Our starting design was a helical minibinder of 63 residues, and its target was a RelE/ParE family toxin from a type II toxin-antitoxin system of Methylococcaceae.

The target sequence: MPQVIWSHEALDDLARLVNFLEEKSSPTAKKARKAIIEATKIIEQFPESGKIIYENPKTWEVYAEFGRSAYVVRYRVKANGNAVILRVWHGKENR

The starting design: MDFEYLKKFKGMSPEEIFKELEKEGIKRYKKYKKVYKKIGFDPEDLKRNLKELAKEIYEEIVQ

Co-folded model of the target and the binder:
């Protein structure tokens, strides 16, 4: 069964994002956590549904829309179907 | 995971890589404990994740 595996960098990214939001608004932090986790469930079930941003090695992104921006989850898919989450970040506000 | 990060594991078995990841993971868990608890990522989840990550790193360096 395919799995989502977190790199250390991605766990650091997630922790920083959630911690920053918790200092501002606990309800907002909860919504952000849920959006990111939901994106990772999409990756687990449909790893090749993301947007390809690099071809060699093939690297994907999924966007979890959140207010006027999105959280970006960058990952790679291994031959066994597992996805390794490389980075997570909040898209900058830039309209 | 970039090439420079992978170099530190060159020549290691999956178990040796896991031990290195676990040492760093414990430090990170202590630093962000409240956040990990909020996302439902307990120490056993972290251990399981790092064990799989070690396998993926090993496969990447021996390919």
């Amino acid at each position: 069964m395919p799995q989502v595996i977190w790199s250390h960098e991605a766990l650091d990214d997630l922790a920083r994002l959630v911690n920053f939001l918790e200092e501002k608004s606990s309800p907002t932090a909860k919504k952000a956590r849920k959006a990111i986790i939901e994106a990772t469930k999409i990756i687990e079930q449909f790893p090749e549904s993301g947007k390809i941003i690099y071809e060699n090695p093939k690297t994907w992104e999924v966007y979890a829309e959140f207010g006027r921006s999105a959280y970006v989850v960058r990952y790679r898919v291994k031959a066994n179907g597992n996805a390794v989450i490389l980075r997570v970040w909040h898209g900058k506000e830039n309209r | 995971m970039d090439f420079e990060y992978l170099k530190k594991f060159k020549g290691m078995s999956p178990e040796e890589i896991f031990k290195e990841l676990e040492k760093e993971g414990i430090k990170r868990y202590k630093k962000y404990k409240k956040v990990y608890k909020k996302i439902g990522f307990d120490p056993e989840d972290l251990k399981r994740n790092l064990k799989e990550l070690a396998k993926e790193i090993y496969e990447e360096i021996v390919q």

The binder's second and third helices lay against the target helix running from H8 to E22. Its fourth helix followed the target's I5, W6 and S7 and reached the strand residues K78 and V84. All the structures and binding effects we'll discuss were computed, not measured.

## L50N

Let's begin in the binder's fourth helix, where L50 rested against target H8. In the model, L50N seemed to enhance affinity. The asparagine hydrogen-bonded to H8, and binder Y36 and I39 picked up contacts with the target helix. A polar partner probably suited the histidine ring better. This variant became our reference, the design to build on and compare against.

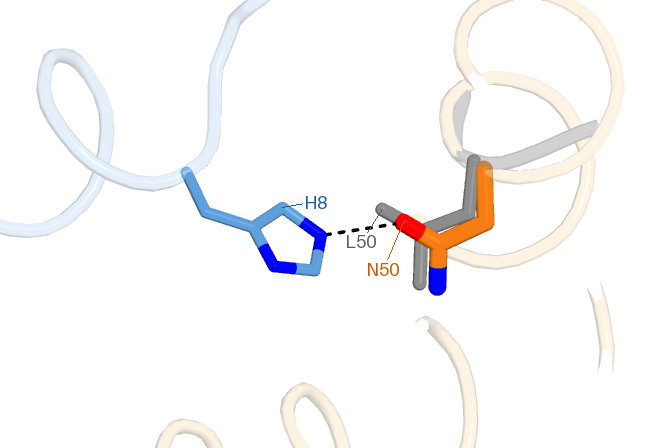
L50N beside target H8, with the old side chain in gray, the new one in orange and the target in blue. Here and below, any dashes link polar atoms that lie close in one sampled model; the description keeps to bonds found in a majority of the models.

## E56V

Farther along that helix, we looked at E56V, where the glutamate had touched target I5, K78 and V84. The predicted call was enhanced binding. Valine kept only V84, a plausible match for a small nonpolar side chain. Binder M1 also reached target S7, and binder E59 paired with target K78, so the benefit may have been partly indirect. The mutation was kept.

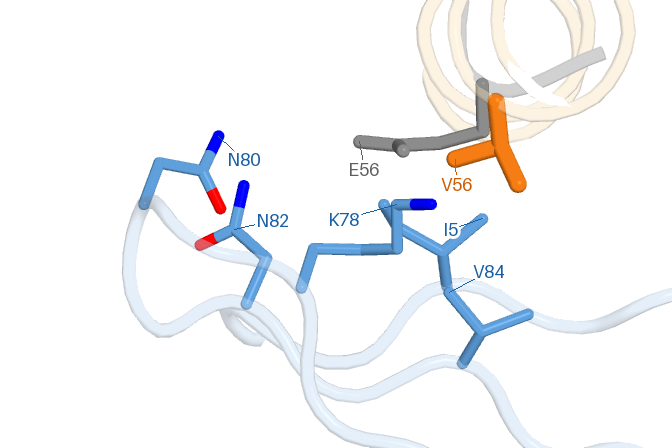
E56V among target I5, K78, N80, N82 and V84.

## R28L

In the binder's second helix, R28 lay against target H8 and D12, with a hydrogen bond to the former and a salt bridge to the latter. R28L appeared beneficial to predicted binding. Leucine gave up both bonds but still touched both residues and added target L11. Nonpolar packing was apparently worth more here, and the mutation joined the reference.

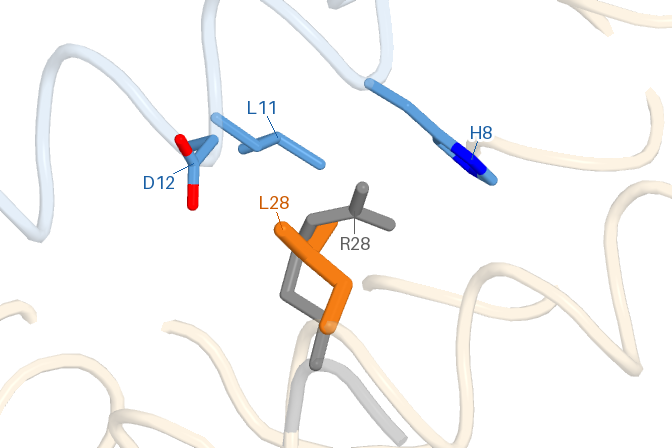
R28L with target H8, L11 and D12.

## L28H

That new leucine, nestled against target H8, L11 and D12, was then changed to histidine. L28H seemed to diminish modelled affinity. Histidine hydrogen-bonded to D12 but left H8 and L11, and binder Y36 lost its bond to the target backbone. Again, a polar bond looked like poor payment for the packing, and leucine stayed.

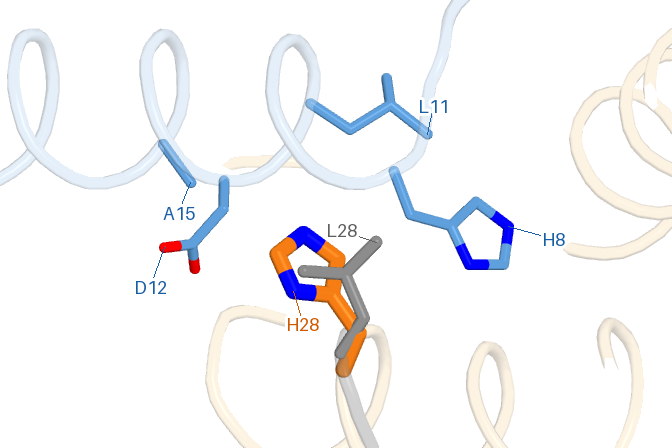
L28H with target H8, L11, D12 and A15.

## N49M

Next came N49M in the binder's fourth helix, where the asparagine touched target W6 and hydrogen-bonded to its backbone. The prediction was greatly reduced binding. Methionine still touched W6, but its side chain had no amide to make that bond, which likely explained the drop. The reference kept N49.

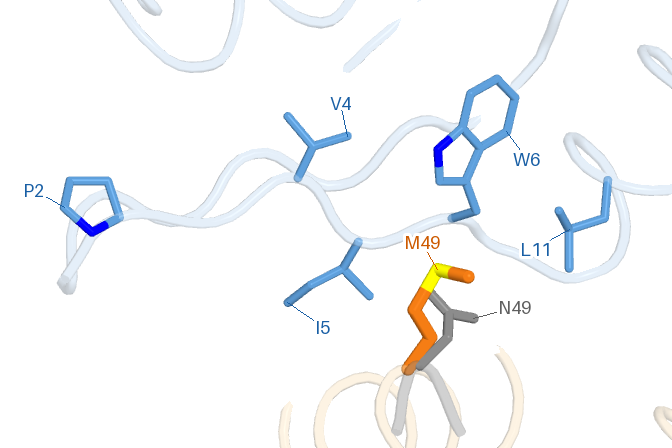
N49M near target V4, I5, W6 and L11.

## E60R

Near the end of the same helix, E60 formed a salt bridge with target K78. The charge reversal E60R appeared inconsequential for computed binding. Arginine lost the bridge and sat near the similarly positive target R76, suggesting that charge mattered little at this position. The reference was unchanged.

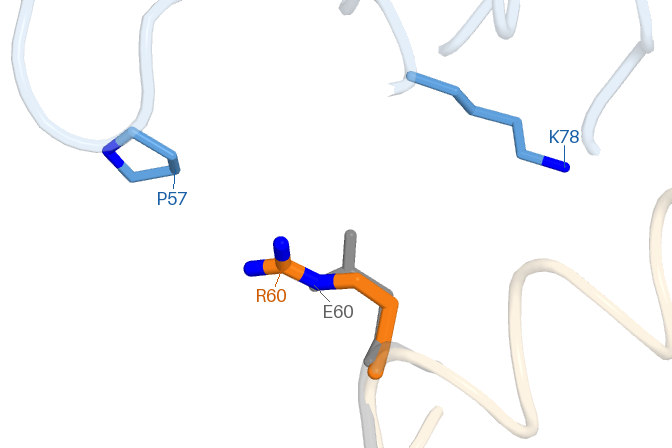
E60R with target P57 and K78.

## L21H

Back in the binder's second helix, L21 leaned on target H8. L21H seemed to diminish predicted affinity sharply and was dropped. The histidine still touched H8, so the local contacts did not explain the loss. Elsewhere, binder M1 left target S7 and binder Y32 left target N19, perhaps reflecting a shift in how the binder sat.

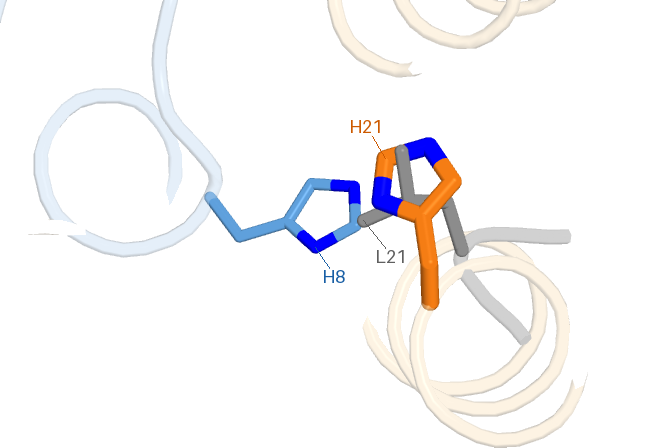
L21H beside target H8.

## E52Q

We then looked at E52Q, which removed the charge from a fourth-helix glutamate lying against target I5. The predicted call was essentially no change in binding. Glutamine made the same contact, so the charge was probably dispensable. The reference retained E52.

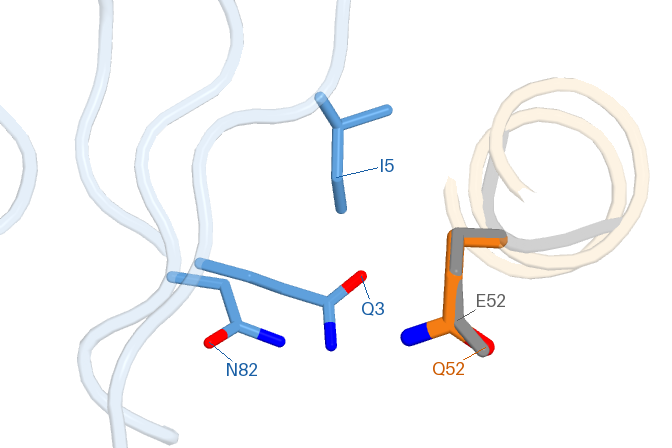
E52Q with target Q3, I5 and N82.

## I39E

In the binder's third helix, I39 made a hydrophobic contact with target L14. I39E appeared detrimental to modelled binding. Glutamate abandoned L14 for a salt bridge with target R33. Charged groups are already well solvated by water, so the new pair may not have repaid the lost packing. Isoleucine stayed.

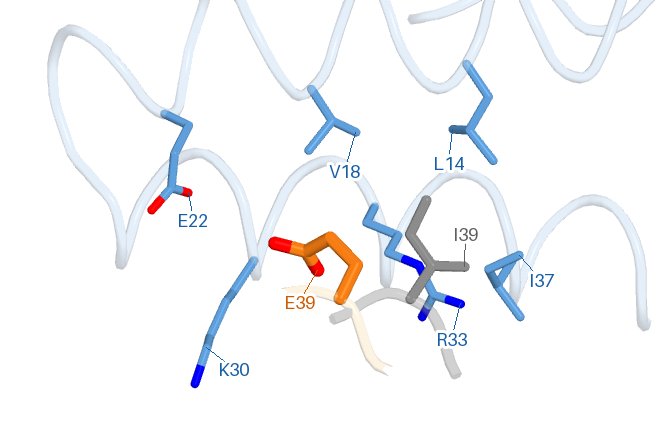
I39E among target L14, V18, E22, R33 and I37.

## L53E

L53, in the binder's fourth helix, spanned target I5, W6, S7 and H8. L53E seemed to diminish computed affinity severely. Glutamate hydrogen-bonded to both the backbone and side chain of H8, but lost I5 and W6, while binder E24 and L28 came away from H8. Placing a charge in this snug spot was probably costly, and the variant was set aside.

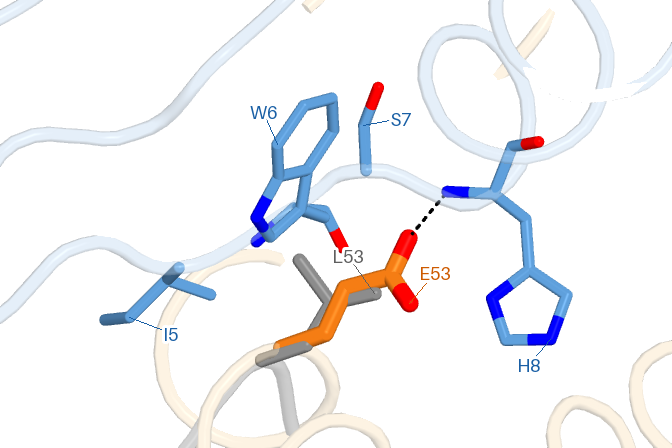
L53E against target I5, W6, S7 and H8.

## N50L

What about reverting binder N50, which hydrogen-bonded to target H8, now that E56V+R28L were present? For N50L, the prediction was reduced binding. Leucine found no lasting partner on the target, binder L21 lost its contact with H8, and binder E24 lost its hydrogen bond to it. Asparagine may have helped organize that whole cluster, and it was retained.

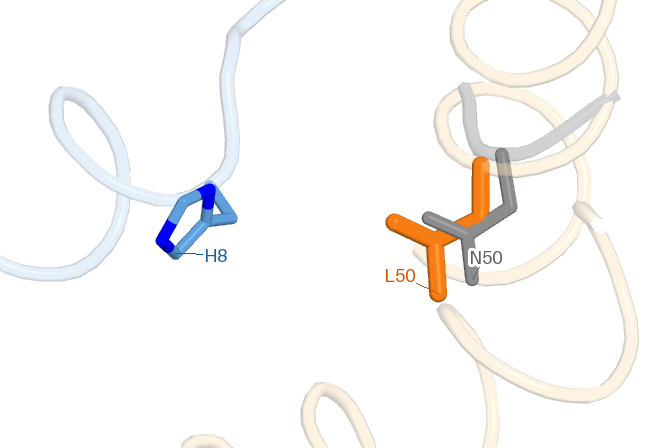
N50L beside target H8.

## E52S

Returning to binder E52, which lay against target I5, we had a much shorter replacement in serine. E52S appeared inconsequential for predicted binding. Serine still reached I5, so, taken together with glutamine, neither length nor charge looked important here. The reference stood.

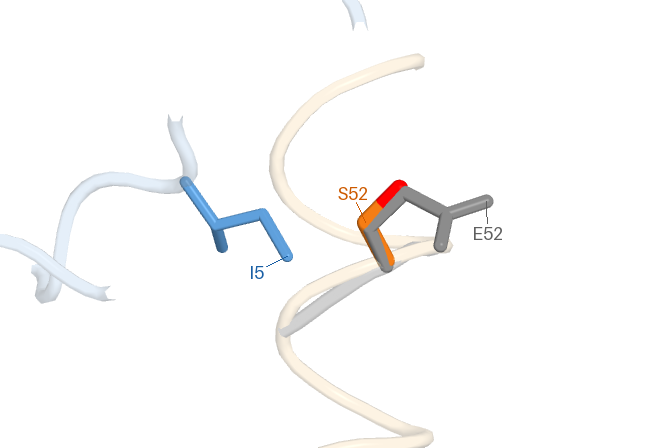
E52S beside target I5.

## L53F

Binder L53, covering target I5 through H8, was next enlarged to an aromatic residue. L53F seemed to diminish affinity in the model. Phenylalanine held I5 and S7 but lost W6 and H8. The penalty was milder than with glutamate, suggesting that nonpolar character helped but shape also counted. Leucine remained.

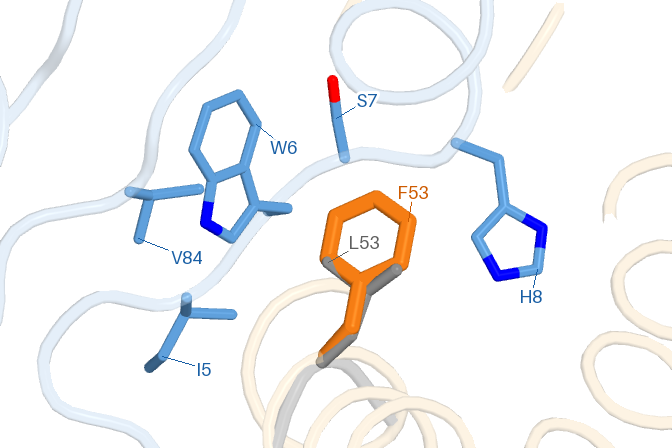
L53F with target I5, W6, S7, H8 and V84.

## L28E

We also looked at L28E, placing an acid where the binder's leucine met target H8, L11 and D12. The predicted call was weaker binding. Glutamate touched only D12, bringing like charges together. Repulsion may have contributed, but it also missed L11, as arginine and histidine had. The reference kept leucine.

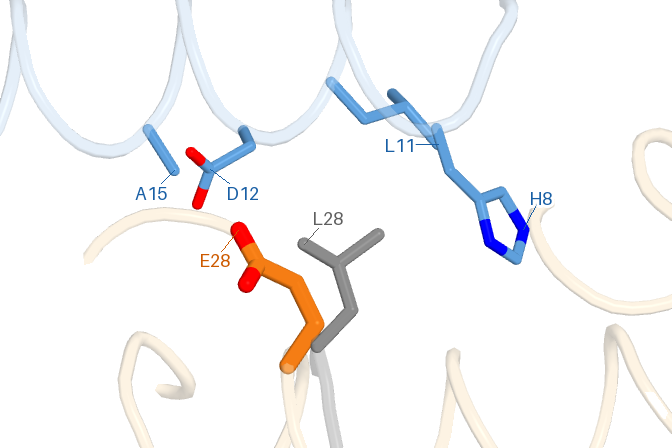
L28E with target H8, L11, D12 and A15.

## E59D

In the binder's fourth helix, E59 formed a salt bridge with target K78. E59D appeared to make no real difference to computed binding. Aspartate preserved the bridge, presumably because the flexible lysine could accommodate a shorter partner. The mutation was not carried forward.

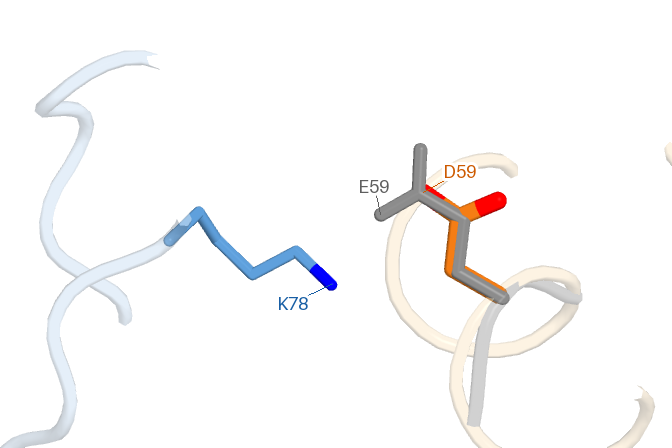
E59D beside target K78.

## Y36F

Y36, in the binder's third helix, rested on target L11 and A15 and hydrogen-bonded to the L11 backbone. Y36F, which removed the hydroxyl, seemed to leave predicted affinity intact. Phenylalanine lost the bond but kept both packing contacts, so the ring probably did most of the work. The reference retained tyrosine.

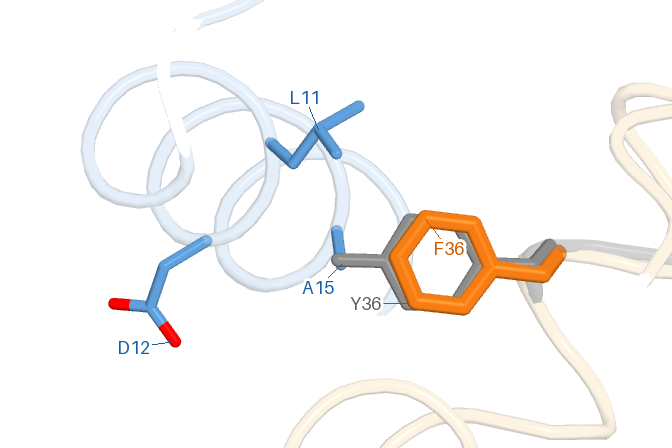
Y36F with target L11, D12 and A15.

## The design and its target

The best design overall was L50N+E56V+R28L. Its predicted binding was far better than that of the starting design, and its interface was modelled with confidence.

Its sequence: MDFEYLKKFKGMSPEEIFKELEKEGIKLYKKYKKVYKKIGFDPEDLKRNNKELAKVIYEEIVQ

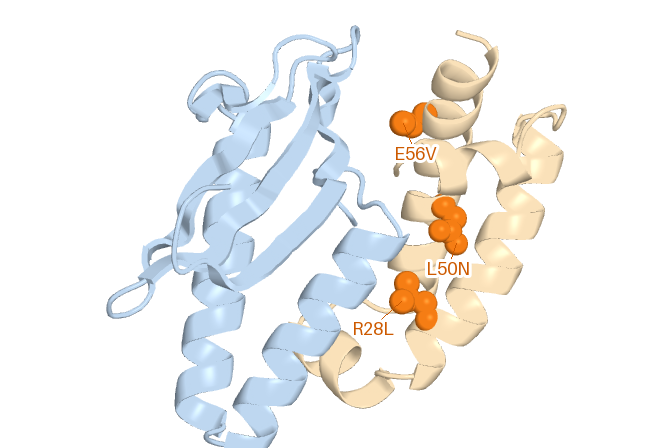
The whole final complex, with the target in pale blue, the binder in pale orange and the mutated side chains L28, N50 and V56 as orange spheres.

So what did this target want from a binder? The predictions favored close packing around target I5 through L11, with well-placed polar partners. On the binder, that meant leucines at 21, 28 and 53, an asparagine at 49 for the backbone of target W6, and another at 50 for target H8. They also favored nonpolar side chains on either flank: isoleucine at 39 against target L14 and valine at 56 against target V84.

Binder positions 52, 59 and 60 tolerated the polar mutations tried, and either tyrosine or phenylalanine served at 36. The predictions argued against histidine at 21, a bulky ring at 53 and nonpolar replacements for the two asparagines. They also consistently disfavored trading hydrophobic packing at 28, 39 or 53 for a new hydrogen bond or salt bridge.